# Reshaping a nanobody against a RelE/ParE family toxin

The surface this nanobody covers is made of a strand and neighbouring helices, with hydrophobic side chains lying among charged ones. It belongs to a type II toxin-antitoxin system RelE/ParE family toxin from Bacteroidota, and the sequence may represent just one domain. Every structure and binding change here comes from computation, and none has been measured.

The target: MALKIEWTANAIEDYKQVVDYLLKEWPLKVAADFVNNLEERVDNLNSFPNIGMASLKDPSIRSIVITKHNKLYYRNSPGKIEILGIFDTRQSPGKNKYD

The starting nanobody: QVQLAETGGGLVQPGGARTLSCAASESISSLYLMGWYRQAPGKPRELVAEIFSNGATSYGDSLKGRFTISRDNAANTVNLQMNNLAPEDTALYYCNAWGITDEIGRDYWGQGTQVTVSS

Co-folded model of the target and the binder:
Amino acid sequence: MALKIEWTANAIEDYKQVVDYLLKEWPLKVAADFVNNLEERVDNLNSFPNIGMASLKDPSIRSIVITKHNKLYYRNSPGKIEILGIFDTRQSPGKNKYD
Amino acid sequence: QVQLAETGGGLVQPGGARTLSCAASESISSLYLMGWYRQAPGKPRELVAEIFSNGATSYGDSLKGRFTISRDNAANTVNLQMNNLAPEDTALYYCNAWGITDEIGRDYWGQGTQVTVSS
């Protein structure tokens, strides 16, 4: 049975904020490339749900690199992948509530 | 310009069910996110459900699995199945789309359809 991928409301907001930033500061193609890369990496979680690096704070939470500057955090649960947020890796480590 | 049209609203008894549909003027496979928000009188607008073009979903926290969003590519609609409706579900329900394949980052809104749950 294929895994169900769900996004939290926070994750949707993070995603839209990254896209808004890219559209403000970069050409449209940069934002489009981010969106397409993100979708592809999330789709790969259906096949490889444990590919991400596990959080020491909560082993059910994992992260994958989306770009040089962004990690996506997800929870691998029975029957579903829950996308929890997207974190800019240039921010202070103390603001990252998943690591 | 994406135009969105909601159908399926109306009066329903407590415990009842209802399906809302949103038809889009563009192919729904070219819209990154489509979904539903609602606004009850005196309350802020809140997320009900969203679905990505690839089928991934998001649900508002307060809905506790009573609502299901789905895509119907043949009908070119995004549908919200609402079950076990209660008076607190009374609200104006808005269809939303965010982005198209070539124009990301833009929100499009329908005019809303009223769902009223009464005894």

Numbering is sequential along each chain, with no antibody scheme. At the outset, the binder's CDR2 pairs backbone to backbone with target I5 and W7, while its CDR1 and CDR3 rest on the helices. Each mutant is built on and compared with the best design so far, the incumbent. Replacements are always in the binder.

## Y32L

If Y32L is made, does predicted binding suffer? No, it improves, and this mutant becomes the incumbent. In CDR1, both tyrosine and leucine lie against target V35. The contacts don't explain the gain, though a compact aliphatic side chain may suit a valine better than a ring with a polar tip.

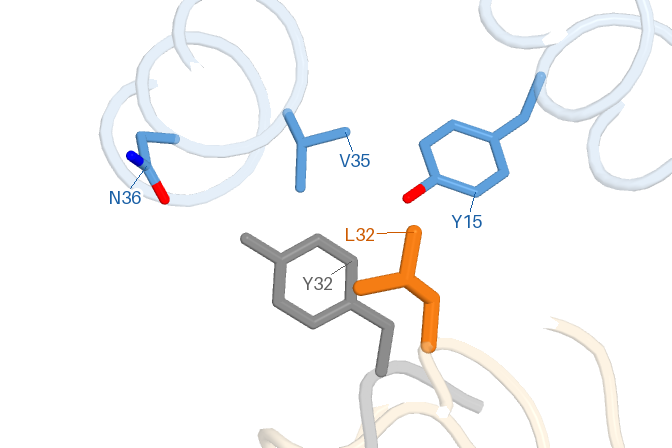
Y32L near target Y15, V35 and N36, with the old side chain gray, the new one orange and target residues blue. Only one of the repeated predictions is pictured each time, with dashes for its possible hydrogen bonds; the text goes by what most predictions agree on, which may be fewer bonds.

## E103G

Does E103G make a better binder in the model? Yes, and it is kept. This CDR3 glutamate only grazes target L23 and L28, and glycine just brushes L23. Removing a charge beside two leucines may help, as may the extra freedom glycine gives the loop.

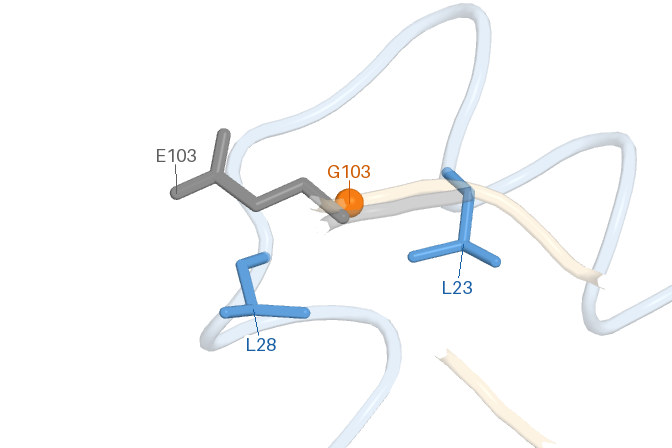
E103G beside target L23 and L28.

## L33Y

How does L33Y stack up against the incumbent on predicted binding? Far behind. The CDR1 leucine sits against target I12, Y15 and K16, whereas the tyrosine mutant cannot be placed with confidence. The larger ring probably lacks room against this helix.

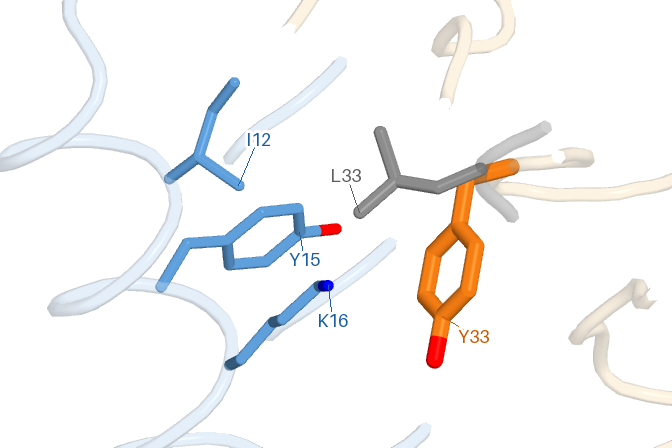
L33Y with target I12, Y15 and K16.

## D107N

Would D107N hurt computed binding? Yes, badly. Aspartate and asparagine at this CDR3 position both make only glancing contact with target K16, so the contacts leave the loss unexplained. The negative charge may attract the lysine from a distance or help shape the loop.

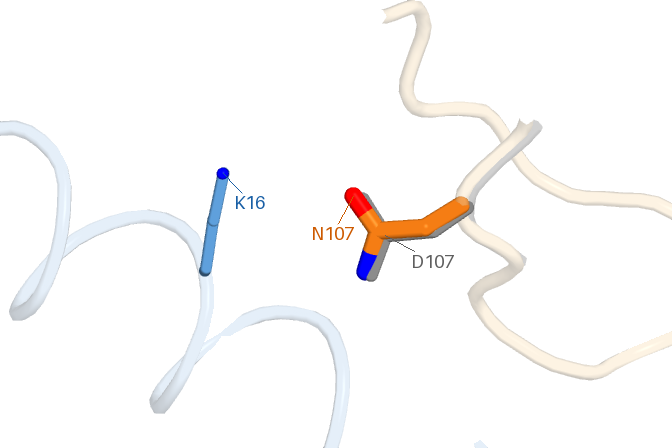
D107N near target K16.

## S58T

Is S58T expected to make a better binder? No, a worse one. In CDR2, serine hydrogen-bonds to the backbone of target W7 and nestles against W7 and I12. Threonine does all of this too, which suggests that its extra methyl group is a burden in a tight space.

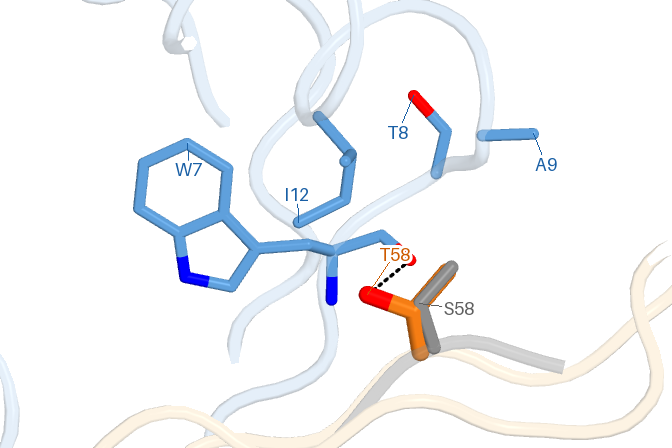
S58T among target W7, T8, A9 and I12.

## L32Y/S58H/I100V

Where does L32Y/S58H/I100V stand against the incumbent in the predictions? Well behind, with no reliable pose. The original residues touch target V35, W7 and I12, and V19 and L23, respectively. This mutant undoes the earlier gain at 32, puts a ring at 58 and shortens a CDR3 side chain, so the blame cannot be assigned to one replacement.

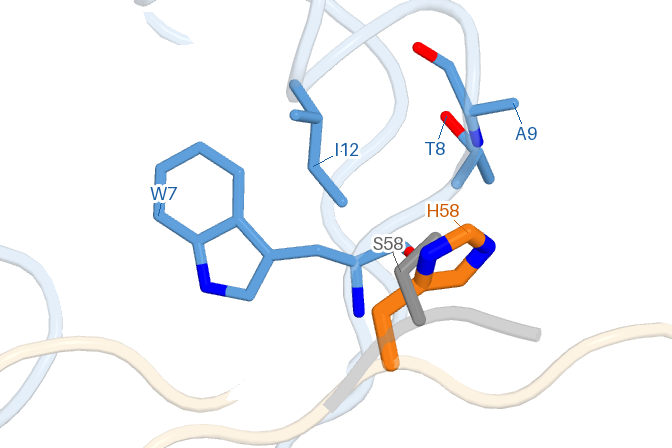
S58H with target W7, T8, A9 and I12.

## A56S/G105S

If A56S/G105S is introduced, does modelled binding suffer? No, it holds about steady, and the incumbent stays. S56 in CDR2 keeps alanine's contact with target I5 and adds a hydrogen bond to W7. S105 in CDR3 bonds to target D20, which glycine hardly reaches, and binder N54 bonds to target D43. New hydrogen bonds need not pay, perhaps because these groups give up bonds to water to form them.

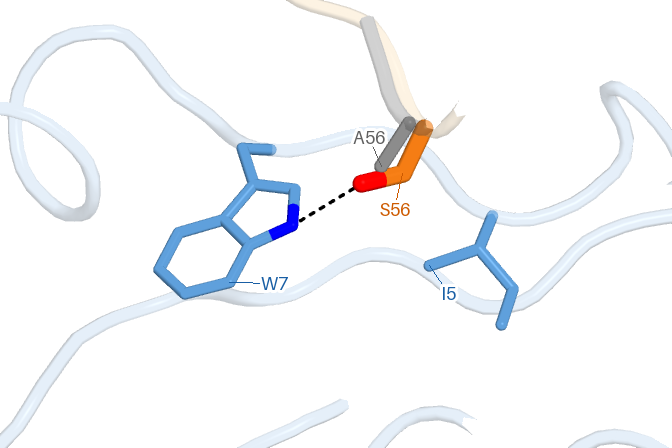
A56S beside target I5 and W7.

## S53R/N54G/G105S

Does S53R/N54G/G105S improve the binder's predicted grip? Yes, and all three replacements carry forward. In CDR2, S53 has no lasting contact, but arginine reaches a helix, hydrogen-bonding to target N36 and forming a salt bridge with E39. G54 gives up faint contacts with target E39 and D43, S105 again bonds to D20, and binder L33 loses target K16. The new charge pair is a plausible contributor, though it is not tested alone.

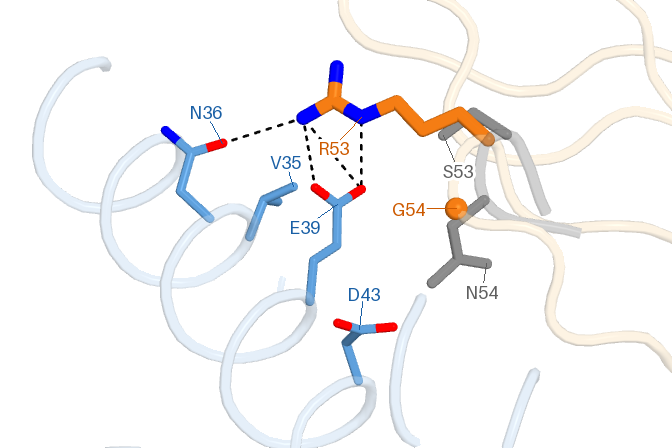
S53R/N54G near target V35, N36, E39 and D43.

## T57L/S105Y

How does T57L/S105Y compare with the incumbent in computed binding? It falls far short. L57 preserves the backbone pairing with target I5 and W7, while Y105 trades the D20 bond for contact with V19 and L23. Binder I100 loses target V19, and R53 loses its close packing against target E39. Tyrosine may crowd I100, or leucine may suit the strand less than threonine does.

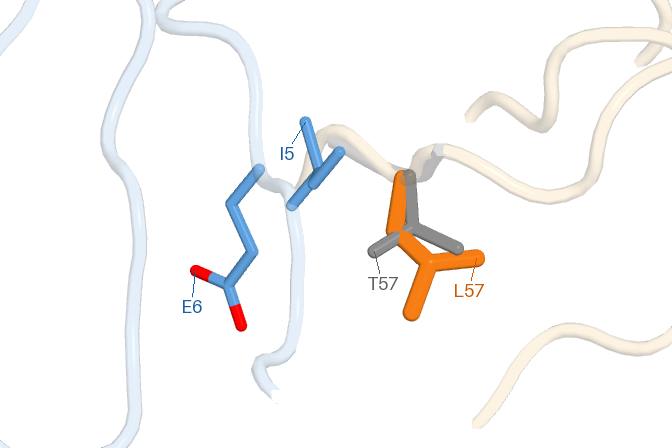
T57L alongside target I5 and E6.

## F52L/A56S

Would F52L/A56S weaken predicted binding? No, it strengthens it, giving a new incumbent. L52 in CDR2 covers target W7, I12 and Y15 just as phenylalanine does, and S56 adds its bond to W7. Binder Y59 now meets target E6, while R53 lies less closely against E39. The smaller leucine may let CDR2 settle against the strand, but the credit belongs to the pair.

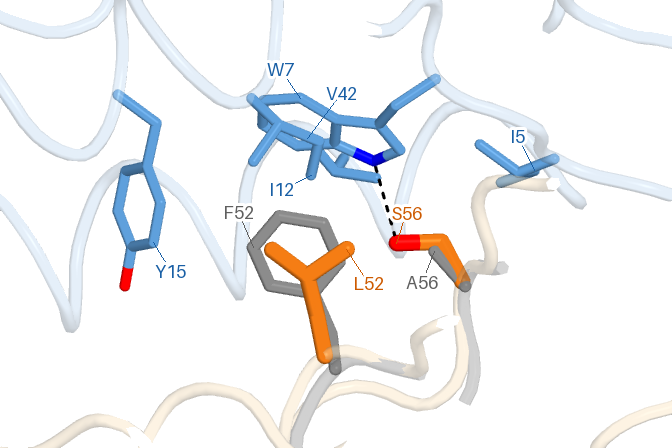
F52L/A56S with target I5, W7, I12, Y15 and V42.

## L52F/W98F

Does L52F/W98F make a better binder by prediction? No, a poorer one. F52 touches the same residues as leucine, and F98 in CDR3 keeps tryptophan's contacts with target Y15, K16 and V19. Binder D107 gains a salt bridge with K16, but E50 loses target I12 and Y59 loses target E6. Either the restored bulk at 52 or the smaller ring at 98 could be responsible.

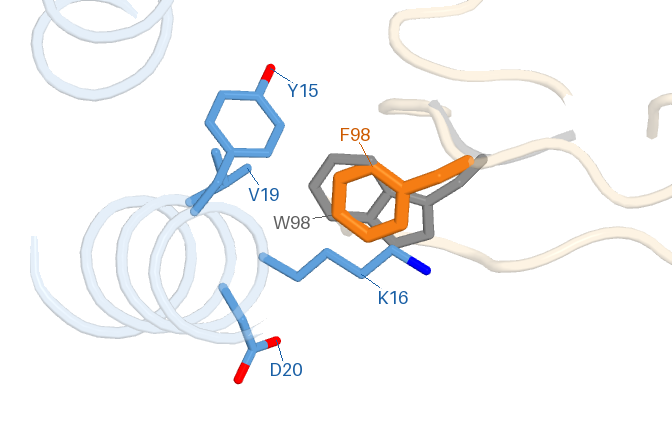
W98F against target Y15, K16, V19 and D20.

## S58W/S105N

How does S58W/S105N measure up to the incumbent in the model? It trails by a wide margin. W58 rests on target T8, giving up serine's backbone bond and its place against W7 and I12. N105 keeps the D20 bond and adds L23. Binder L33 and R53 gain contacts, but W98 loses target Y15 and E50 loses I12. Bulk at 58 is the likelier culprit, since even threonine is unfavorable there.

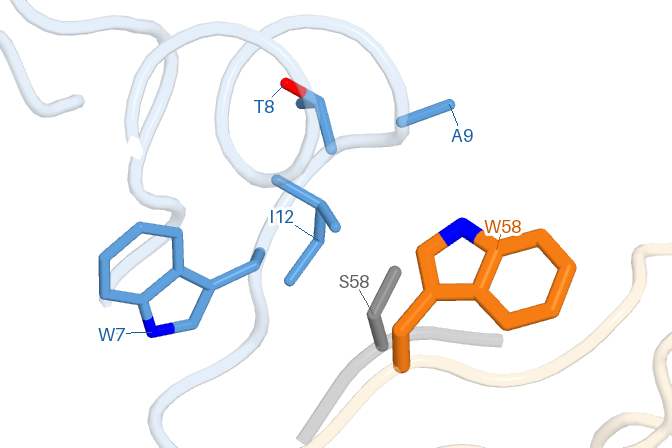
S58W near target W7, T8, A9 and I12.

## E50Y/S56R/S58G

If E50Y/S56R/S58G is made, is binding expected to suffer? Yes, severely. Y50 keeps glutamate's contact with target I12, and R56 swaps the W7 hydrogen bond for a salt bridge with D43. G58 loses the backbone bond and scarcely meets W7, and binder T57 no longer pairs with target I5. Binder L33 and L47 pick up helix contacts, but these apparently cannot make up for a loosened strand.

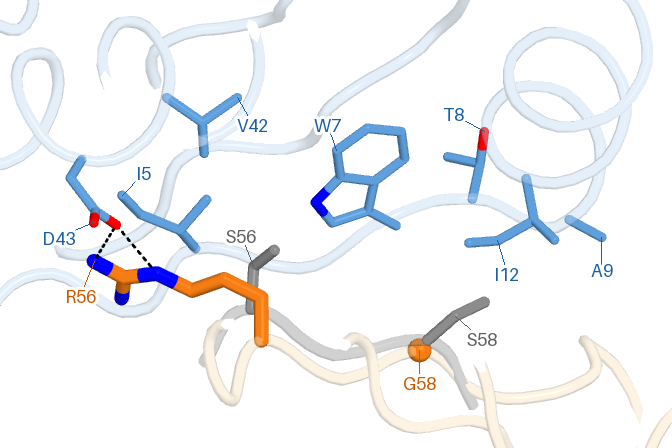
S56R/S58G with target I5, W7, I12 and D43.

## S56V

Does S56V yield a better modelled binder? No, a worse one. Valine touches target I5, E6 and W7 but has no hydroxyl to bond with W7. Binder T57 loses its pairing with I5, Y59 loses E6, and E50 loses I12. Binder K64 gains a salt bridge with E6 but also nears the like charge of target K80. A branched side chain here seems to disturb the strand pairing.

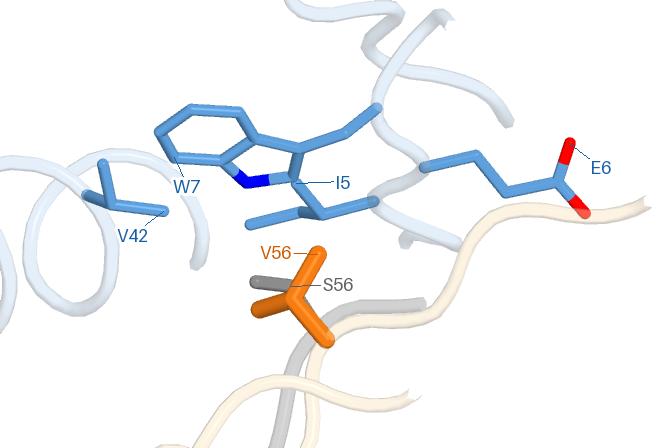
S56V beside target I5, E6, W7 and V42.

## S105A

How does S105A stack up against the incumbent on expected binding? Roughly level, so serine stays. Alanine loses the hydrogen bond and only skims target D20 and L23. Binder I100 loses target V19, while R53 lies closer against E39. The D20 bond appears to be worth little.

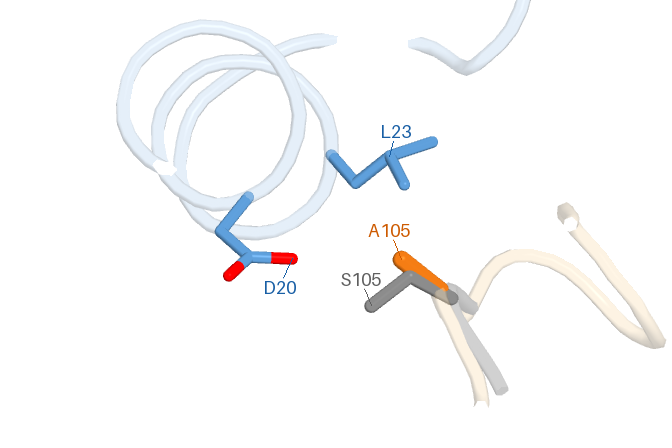
S105A near target D20 and L23.

## I100V/I104L

Would I100V/I104L cost any predicted binding? No, it stays about the same, and the incumbent remains. The shorter V100 keeps target L23 but loses V19, and position 104 hardly touches L23 with either side chain. Binder W98 loses target Y15, and R53 again draws closer to E39. This part of CDR3 seems to tolerate modest hydrophobic exchanges.

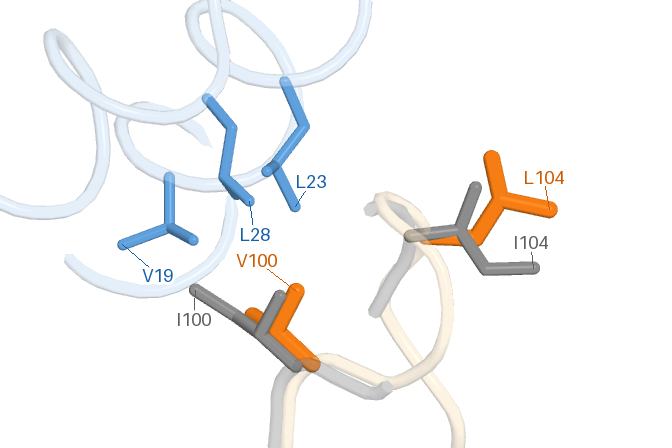
I100V/I104L with target V19, L23 and L28.

## S105I

Does S105I make a better binder in the calculations? No, it is much the same and is not kept. Isoleucine trades the D20 bond for hydrophobic contact with target L23. Here too, binder W98 loses Y15 and R53 gains contact with E39. With serine, alanine and isoleucine about level, position 105 looks permissive.

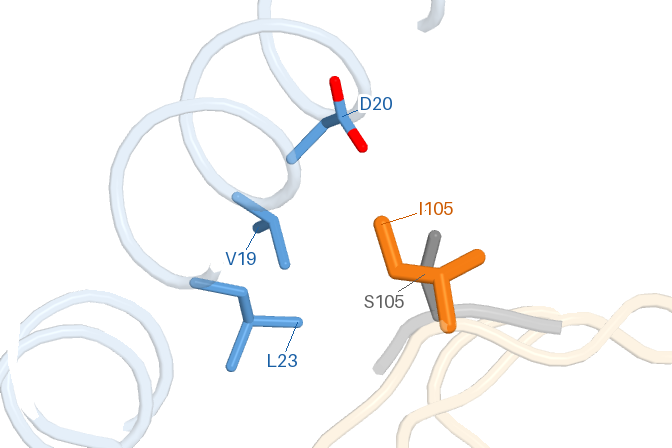
S105I beside target V19, D20 and L23.

## W98Q

Where does W98Q land relative to the incumbent on predicted binding? Far below it. Tryptophan spans target Y15, K16 and V19, while glutamine keeps only K16. Binder L33 and E50 lose target I12, and I100 loses V19. A salt bridge from E50 to K16 and added contacts by L33 and R53 do not compensate. The broad ring probably covers this helix in a way a slender polar side chain cannot.

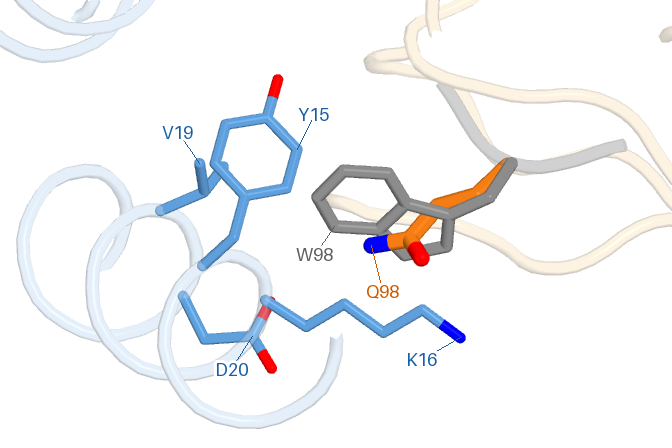
W98Q against target Y15, K16, V19 and D20.

## S56N/S58P/Y59K

If S56N/S58P/Y59K is made, does computed binding suffer? Yes, it declines. N56 touches target I5 and W7 without serine's hydrogen bond, and P58 loses its own bond and only brushes W7 and I12. K59 leaves target E6, pairing with the W7 backbone and forming a salt bridge with E82. The rearranged CDR2 seems to lose more than it gains, though the replacements cannot be separated.

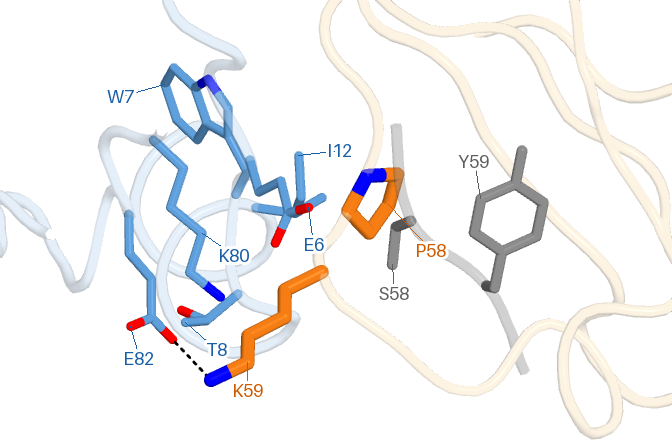
S58P/Y59K with target E6, W7, I12 and E82, the old binder laid onto the new pose.

## The resulting design

The best design overall is the incumbent established by F52L/A56S. It carries Y32L/F52L/S53R/N54G/A56S/E103G/G105S, has a confidently modelled interface, and is predicted to bind far better than the starting nanobody.

Its sequence: QVQLAETGGGLVQPGGARTLSCAASESISSLLLMGWYRQAPGKPRELVAEILRGGSTSYGDSLKGRFTISRDNAANTVNLQMNNLAPEDTALYYCNAWGITDGISRDYWGQGTQVTVSS

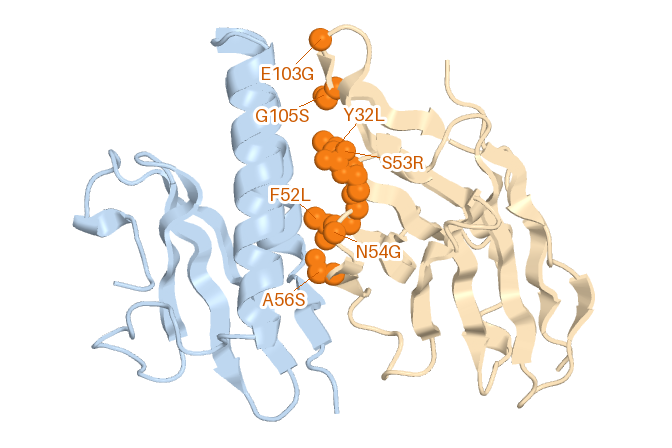
The whole final complex, with the target pale blue, the binder pale orange and side chains that differ from the start as orange spheres.

## What does this target want from a binder?

Along the target's strand, the predictions favor backbone pairing of binder T57 with I5 and W7, flanked by small hydroxyl-bearing serines at 56 and 58. Valine at 56 and threonine at 58 each set the design back, and every other mutant that replaces S58 also falls behind.

On the helices, they favor a broad aromatic, W98, over target Y15, K16 and V19, with I100 or a similar hydrophobic residue beside L23. Leucines at binder 32, 33 and 52 serve target V35 and the W7, I12 and Y15 patch, although L52 is supported only in combination. The same caution applies to R53, which supplies a positive charge opposite target E39.

At the margins, the predictions favor glycine over glutamate at 103 and aspartate over asparagine at 107, while 105 accepts serine, alanine or isoleucine. They argue against tyrosine at 32 or 33, glutamine at 98, and trading the strand pairing for new salt bridges.